Side-chain changes in a minibinder against a Burkholderiaceae helix-turn-helix protein

The starting design is a 92-residue minibinder that lays its strands across the helices of a helix-turn-helix protein from Burkholderiaceae. All structures and changes in binding described here are computed, and none has been confirmed by measurement.

Target sequence: MTTAPSSPLTVKEAAQALAVSDGRVMQFLRAGVLTRAANPDPSSVLGRPKHHVDPSSVEALRLARALAQVDKTSREARRQTFLAGRQRLQTLRDAQAQGLLTPADAARELGVSRQMLHFHVHRGNLVTVTVAGRRLVQRSDLDVFKQLRDER

Starting binder: SRTLTINAFLQLDDGDFVPITITVEIEDDDDGDVPGEVEELVEVVVEDANGNTETIELLVIVKFDENGNIVSVEVISEEGIDVVPVSVEVDQ

This is the structural model for those sequences.
């Protein structure tokens, strides 16, 4: 389970560890994504040489792929996800260029933690607007909040 | 803030792999306010075997658990270029 083999893996063993085809492992080896290891049995006769893979590189790739959650989502679905994300980020960037503040920026300006800022928003003391699914603070609303706080 | 470093390979249409490094700055959370997800649009410059360069936009989506640990990283291109992550590192 946590015992890593110290011996080189065959391409088939690497493919099984990564849940990919043997051909995909060969692509990774050619590209340097996986590292070749010394062939422990160089006595291969008149056949294609057996490729071996460094087990540390296989484990590193396995962990990285698990974090990335590589899936078989269609190319079109991925394209649509990208376009939607780009549009959201562009909308947020435009709003910030127009003077809307992120909660982090608003908290910094008020001199409070972000937790305290969320408390003020939750209680209705600080007004926010929603832009592309994110809460932002208009300068005018922040100024009103500051004015009311100071008058106390 | 924390710096997220993603080392990966882009697989080009001709089958070649180009190494890339993606850096995303993640703003620190005060007092346990854990963000569930961060989106970032990054540009990487890639060079093909002929020396031609191209700038590619990548959408990076990072998801966190309640303790602020990264539980997933997704890297997406508009043109469907495969991204093969190799490592994900977090520096403070």
């Amino acid at each position: 389970m946590t015992t890593a083999p110290s011996s080189p893996l065959t391409v088939k063993e690497a493919a099984q560890a990564l849940a990919v085809s043997d051909g995909r492992v060969m692509q990774f080896l050619r590209a340097g994504v996986l590292t070749r290891a010394a062939n422990p049995d160089p006595s291969s006769v008149l056949g294609r040489p057996k490729h071996h893979v460094d087990p540390s590189s296989v484990e590193a790739l396995r962990l990285a792929r698990a974090l990335a959650q590589v899936d078989k989502t269609s190319r079109e679905a991925r394209r649509q996800t990208f376009l939607a994300g780009r549009q959201r980020l562009q909308t947020l960037r435009d709003a910030q260029a127009q003077g809307l503040l992120t909660p982090a920026d608003a908290a910094r300006e008020l001199g409070v933690s972000r937790q305290m800022l969320h408390f003020h928003v939750h209680r209705g003391n600080l007004v926010t607007v929603t832009v592309a699914g994110r809460r932002l603070v208009q300068r005018s609303d922040l100024d009103v909040f500051k004015q009311l706080r100071d008058e106390r | 803030s924390r710096t997220l470093t993603i080392n990966a390979f882009l697989q080009l249409d001709d089958g070649d792999f180009v190494p890339i490094t993606i850096t995303v700055e993640i703003e620190d959370d005060d007092d346990g306010d854990v963000p569930g997800e961060v989106e970032e649009l990054v540009e990487v410059v890639v060079e093909d075997a002929n020396g031609n360069t191209e700038t590619i936009e990548l959408l990076v989506i990072v998801k966190f658990d309640e303790n602020g640990n990264i539980v997933s990283v997704e890297v997406i291109s508009e043109e469907g270029i495969d991204v093969v992550p190799v490592s994900v590192e977090v520096d403070q």

The binder's L41, E57, L59, I76 and E78 gather around target F82. Binder E57 and E78 form salt bridges with target R86, and binder E39 forms one with target R88. Elsewhere, the binder's first two strands meet the target around R24 and A31 to V33, while its last strand lies against target F28, A64, L67 and A68. Each mutant is compared with the template, meaning the best design so far, and every change is made in the binder.

The predicted affinity conferred by S72P about equals that of the template. This fifth-strand serine only grazes target L67 and Q69, and proline makes no lasting contact. The binder settles differently, with new contacts from its F9, F17 and P19 to target L61, R65 and A31 respectively, but these bring no net benefit and the template stays.

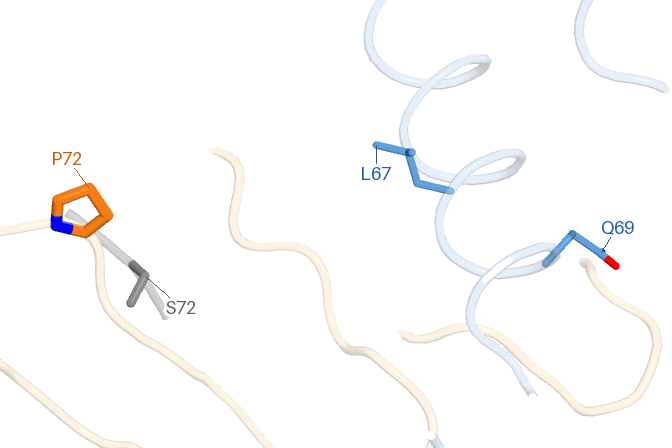
S72P beside target L67 and Q69, with the old side chain in gray, the new one in orange and target residues in blue. Only one of the repeated predictions is pictured each time, with dashes for its possible hydrogen bonds; a bond that most other predictions lack is treated as absent in the text.

I81L appears beneficial to binding in the model. The loop isoleucine has no consistent contact with the target, whereas leucine brushes target R75 and R78, and binder L41 gains a contact with target L89. Moving the branch farther from the backbone may help the side chain reach the arginines' aliphatic stems, though such light contacts explain the gain only in part. I81L is carried forward.

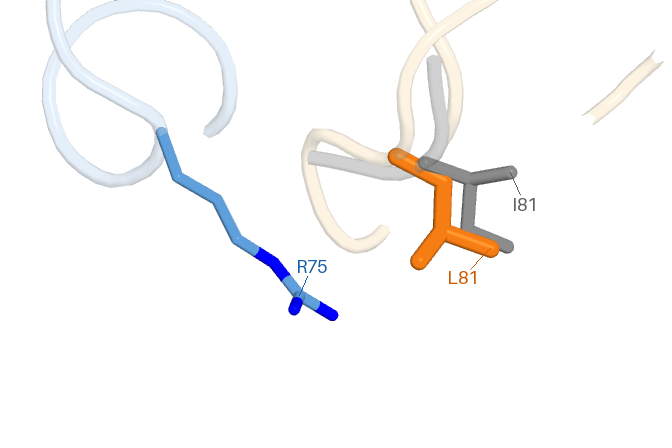
I81L with target R75.

The model's output for E27P is essentially unaltered binding. The loop glutamate rests against target R114, and proline gives up that contact, which suggests it contributes little. The template is kept.

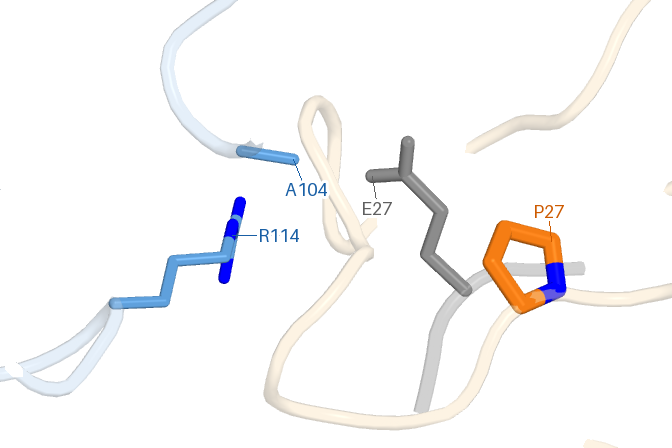
E27P with target A104 and R114.

Within the binder, the E39R change decreases predicted affinity. This third-strand glutamate pairs with target R88 and leans on target L89. Arginine puts a positive charge beside R88, so the likely cause is an attraction turned into a repulsion. The salt bridge from binder D82 to target R78 also disappears. The change is dropped.

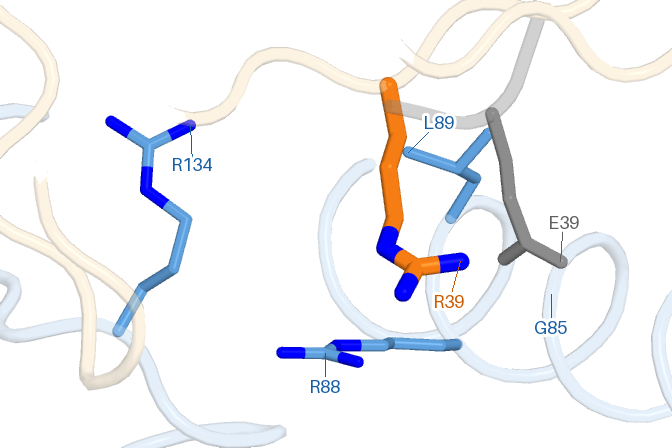
E39R with target G85, R88, L89 and R134.

Engineered into the template, E40W is expected to preserve binding. Glutamate and tryptophan alike only skim target L89 from the third strand, so the large ring finds little to cover. The bridge from binder D82 to target R78 is lost again, here without evident cost. The template stands.

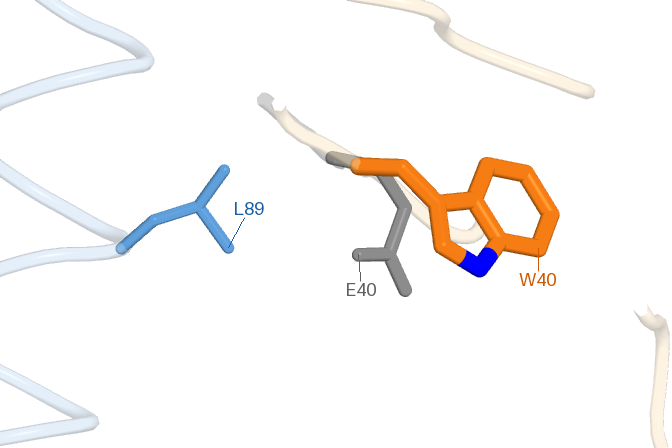
E40W with target L89.

With E78K and G80T together, predicted affinity trails far behind that of the template. In the template, this binder loop holds E78 against target F82 and in a salt bridge with target R86, while the G80 backbone hydrogen-bonds to target R78. The mutant cannot be placed reliably on the target, so its contacts are unknown. Lysine may be repelled by the surrounding arginines, and threonine may disfavor a loop shape that glycine allows. The two effects cannot be separated, and neither change is kept.

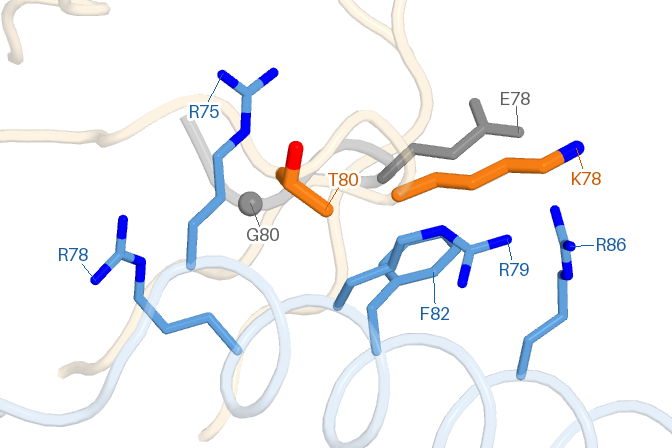
E78K and G80T laid onto the earlier design's pose, with target R75, R78, R79, F82 and R86.

E37G appears inconsequential for predicted binding. Removing this third-strand side chain ends a faint contact with target R134, which binder V34 now meets instead. The binder also loses its Q11 hydrogen bond to target R24 and its D82 bridge to target R78, suggesting that neither is essential. The template is unchanged.

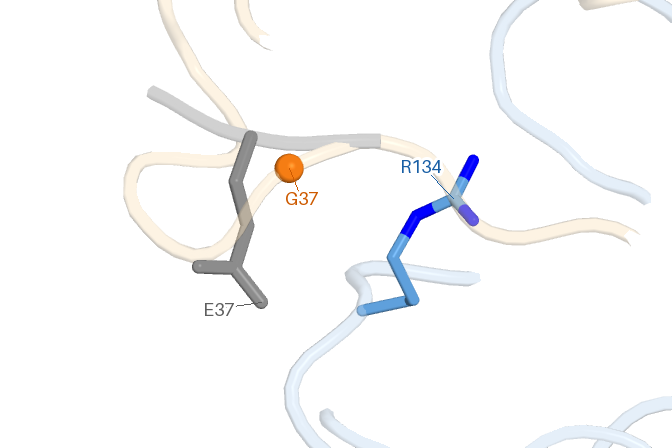
E37G with target R134.

For L59Q, the model indicates severely impaired binding. From the fourth strand, leucine covers target F82 and G85, where the absence of a side chain leaves room to approach the helix closely. Glutamine keeps only the F82 contact. Poorer filling of this space, and a polar amide on a nonpolar patch, probably account for the loss. A new salt bridge from binder E79 to target R75 does not compensate, and leucine stays.

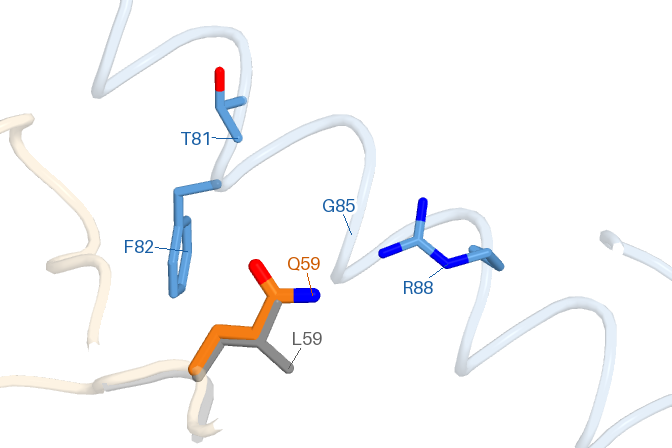
L59Q with target T81, F82, G85 and R88, the old binder laid onto the new pose.

Made together, E78D and E79K do not appreciably alter the binder's predicted affinity. The shorter aspartate still meets target F82 but no longer bridges to target R86. Next to it in the loop, lysine retains the hydrogen bond to target R75, as suits a bond made by the backbone. The E78 salt bridge thus seems dispensable, at least in this pairing, where the acidic charge remains. The template is retained.

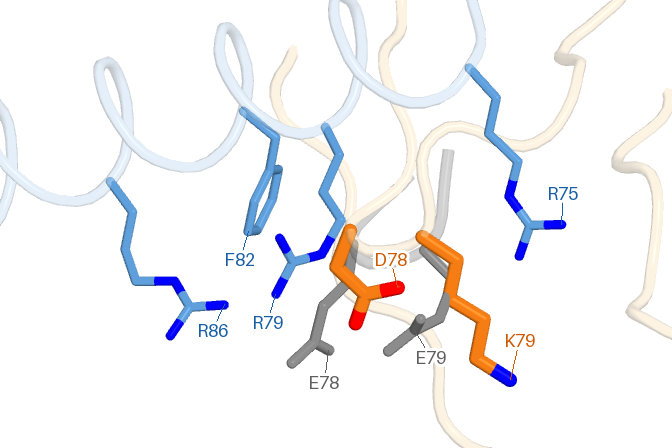
E78D and E79K with target R75, R79, F82 and R86.

Introduced into the template, Q11E and E37K are predicted to leave binding much as it was. In the first strand, glutamate turns a hydrogen bond with target R24 into a salt bridge, while the new lysine brings positive charge near target R88. These effects may cancel, or both may be small. Binder L81 also settles against target R75, and binder D82 again parts from target R78. Neither change is adopted.

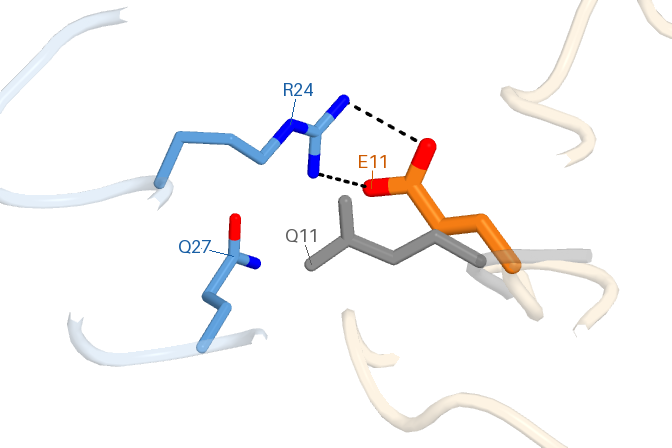
Q11E with target R24 and Q27.

The computed affinity conferred by E78Y falls far below that of the template. Where glutamate engaged target F82 and R86, tyrosine leaves the model without a trustworthy arrangement of the complex. This single change shows that position 78 is sensitive by itself. Since the aspartate mutant managed without the salt bridge, the likelier problem is the ring's bulk, the loss of negative charge among arginines, or both. Glutamate stays.

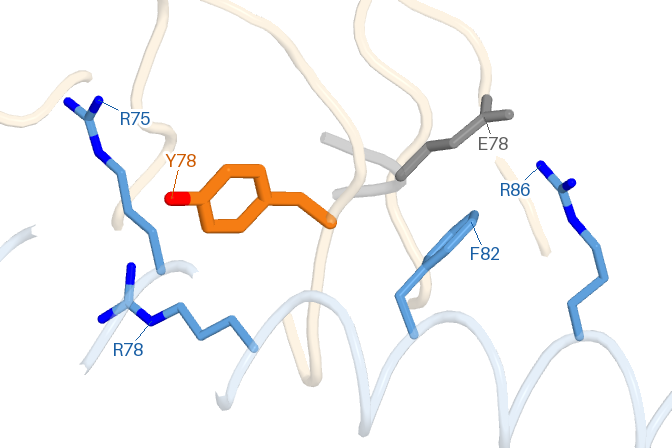
E78Y with target R75, R78, F82 and R86.

D82L appears to benefit predicted binding. The loop aspartate's bridge to target R78, already absent from several mutants, gives way to a leucine contact with target A68. The binder repositions, bringing its F9 against target A60, L61 and A64, while its F17 leaves target F28 and A31 and its Q11 releases target R24. Burying nonpolar surface along this alanine-rich helix plausibly outweighs the lost interactions. D82L joins I81L in the template.

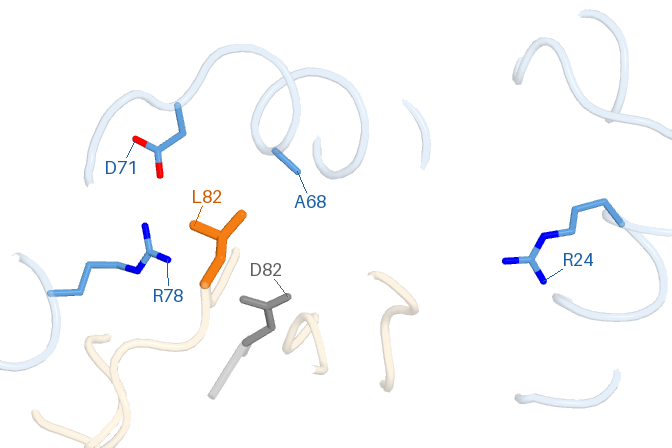
D82L with target R24, A68, D71 and R78.

The model's result for E40M with L82F is about the same binding. Methionine, like glutamate, only glances off target L89. Phenylalanine reaches beyond target A68 to L67, D71 and R78, but binder V84 loses its contact with target L67. The ring may be taking over surface that was already covered, and the template does not change.

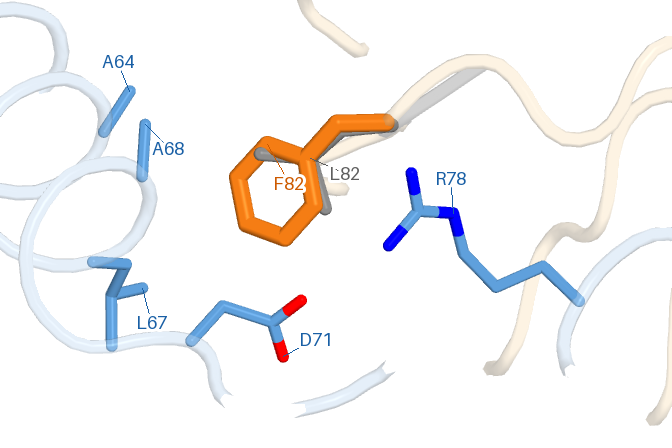
L82F with target A64, L67, A68, D71 and R78.

Within the binder, E40D and L81Y together leave predicted affinity about level. Aspartate remains at the fringe of target L89, and tyrosine lies against target R75 as leucine now does, so neither finds a new partner. The backbone hydrogen bond from binder D28 to target R114 is lost without a clear penalty. The template is kept.

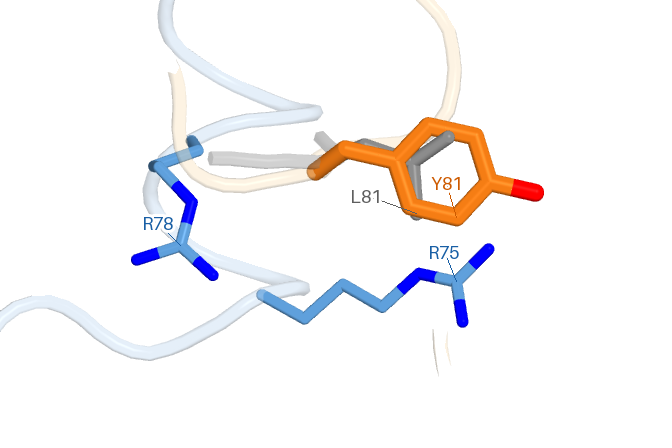
L81Y with target R75 and R78.

Engineered into the template, D28T and L82P are expected to loosen binding. Threonine replaces the loop's backbone hydrogen bond to target R114 with a marginal contact, and proline meets target R78 instead of A68. In the last strand, binder V84 loses target L67 and binder V86 loses target A60. Proline may distort the entry to that strand, and the previous mutant tolerated losing the R114 bond, but neither change is tested alone. Both are discarded.

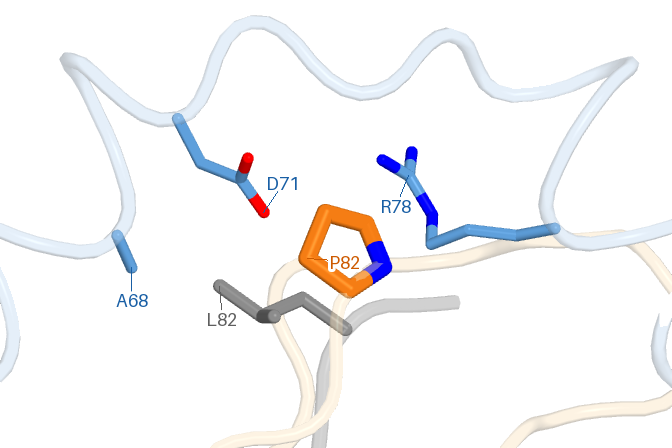
L82P with target A68, D71 and R78.

With A49L and I76Y, predicted affinity exceeds that of the template. The loop alanine had no regular partner, whereas leucine reaches target F28 and A31, the patch that binder F17 left earlier. In the fifth strand, tyrosine meets the same target R78, T81 and F82 as isoleucine, with a broader face. Binder F17, P19 and L82 gain contacts with target A68, V33 and D71 respectively. Binder F9 leaves target V33, E39 leaves target L89, and E79 loses a salt bridge to target R75. Better nonpolar coverage is a reasonable explanation, but neither change can be credited alone. Both are kept.

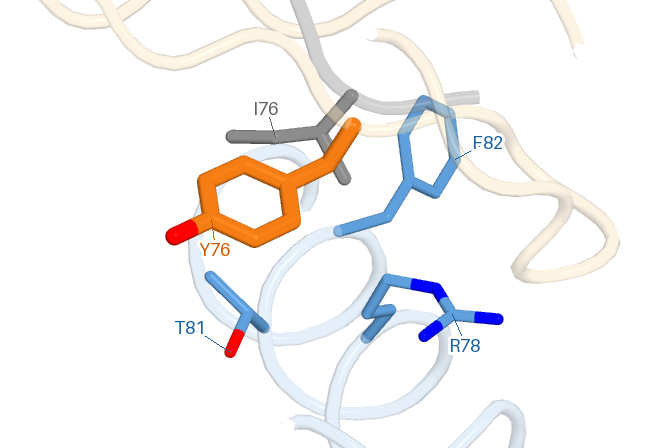
I76Y with target R78, T81 and F82.

The best design overall carries A49L, I76Y, I81L and D82L. It is predicted to bind far better than the starting design, and its interface is modelled with confidence.

Final binder: SRTLTINAFLQLDDGDFVPITITVEIEDDDDGDVPGEVEELVEVVVEDLNGNTETIELLVIVKFDENGNIVSVEVYSEEGLLVVPVSVEVDQ

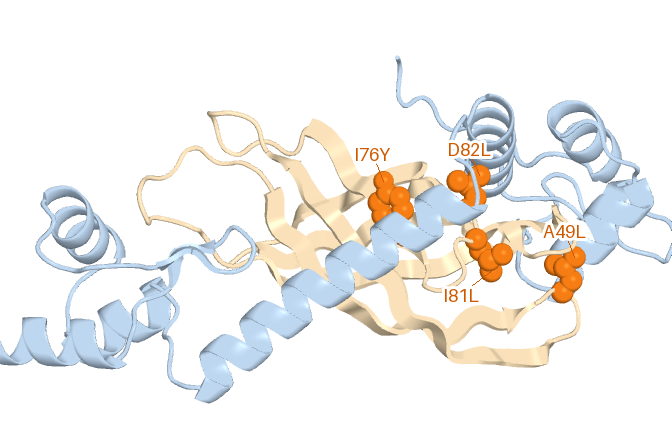
The final complex, with the target in pale blue, the binder in pale orange and side chains that differ from the start as orange spheres.

The predictions favor a binder that covers this target's nonpolar helix faces and sets acids against the arginines beside them. Around target F82, they favor leucine at binder 59 and a small or flexible acid at 78, supported by the untested L41 and E57, with glutamate at 39 facing target R88. Leucine suits binder 81, near target R75, and 82, near target A68; aromatic rings there show no further gain. Binder F9, F17, V84 and V86 cover the target helix from A60 to A68, and L49 and Y76 are favored as a pair. Binder positions 27, 37 and 40 appear to offer little. The changes to avoid are a polar amide at 59, arginine at 39 and tyrosine at 78. Lysine at 78, threonine at 28 or 80 and proline at 82 also warrant caution, though each was seen only alongside another change.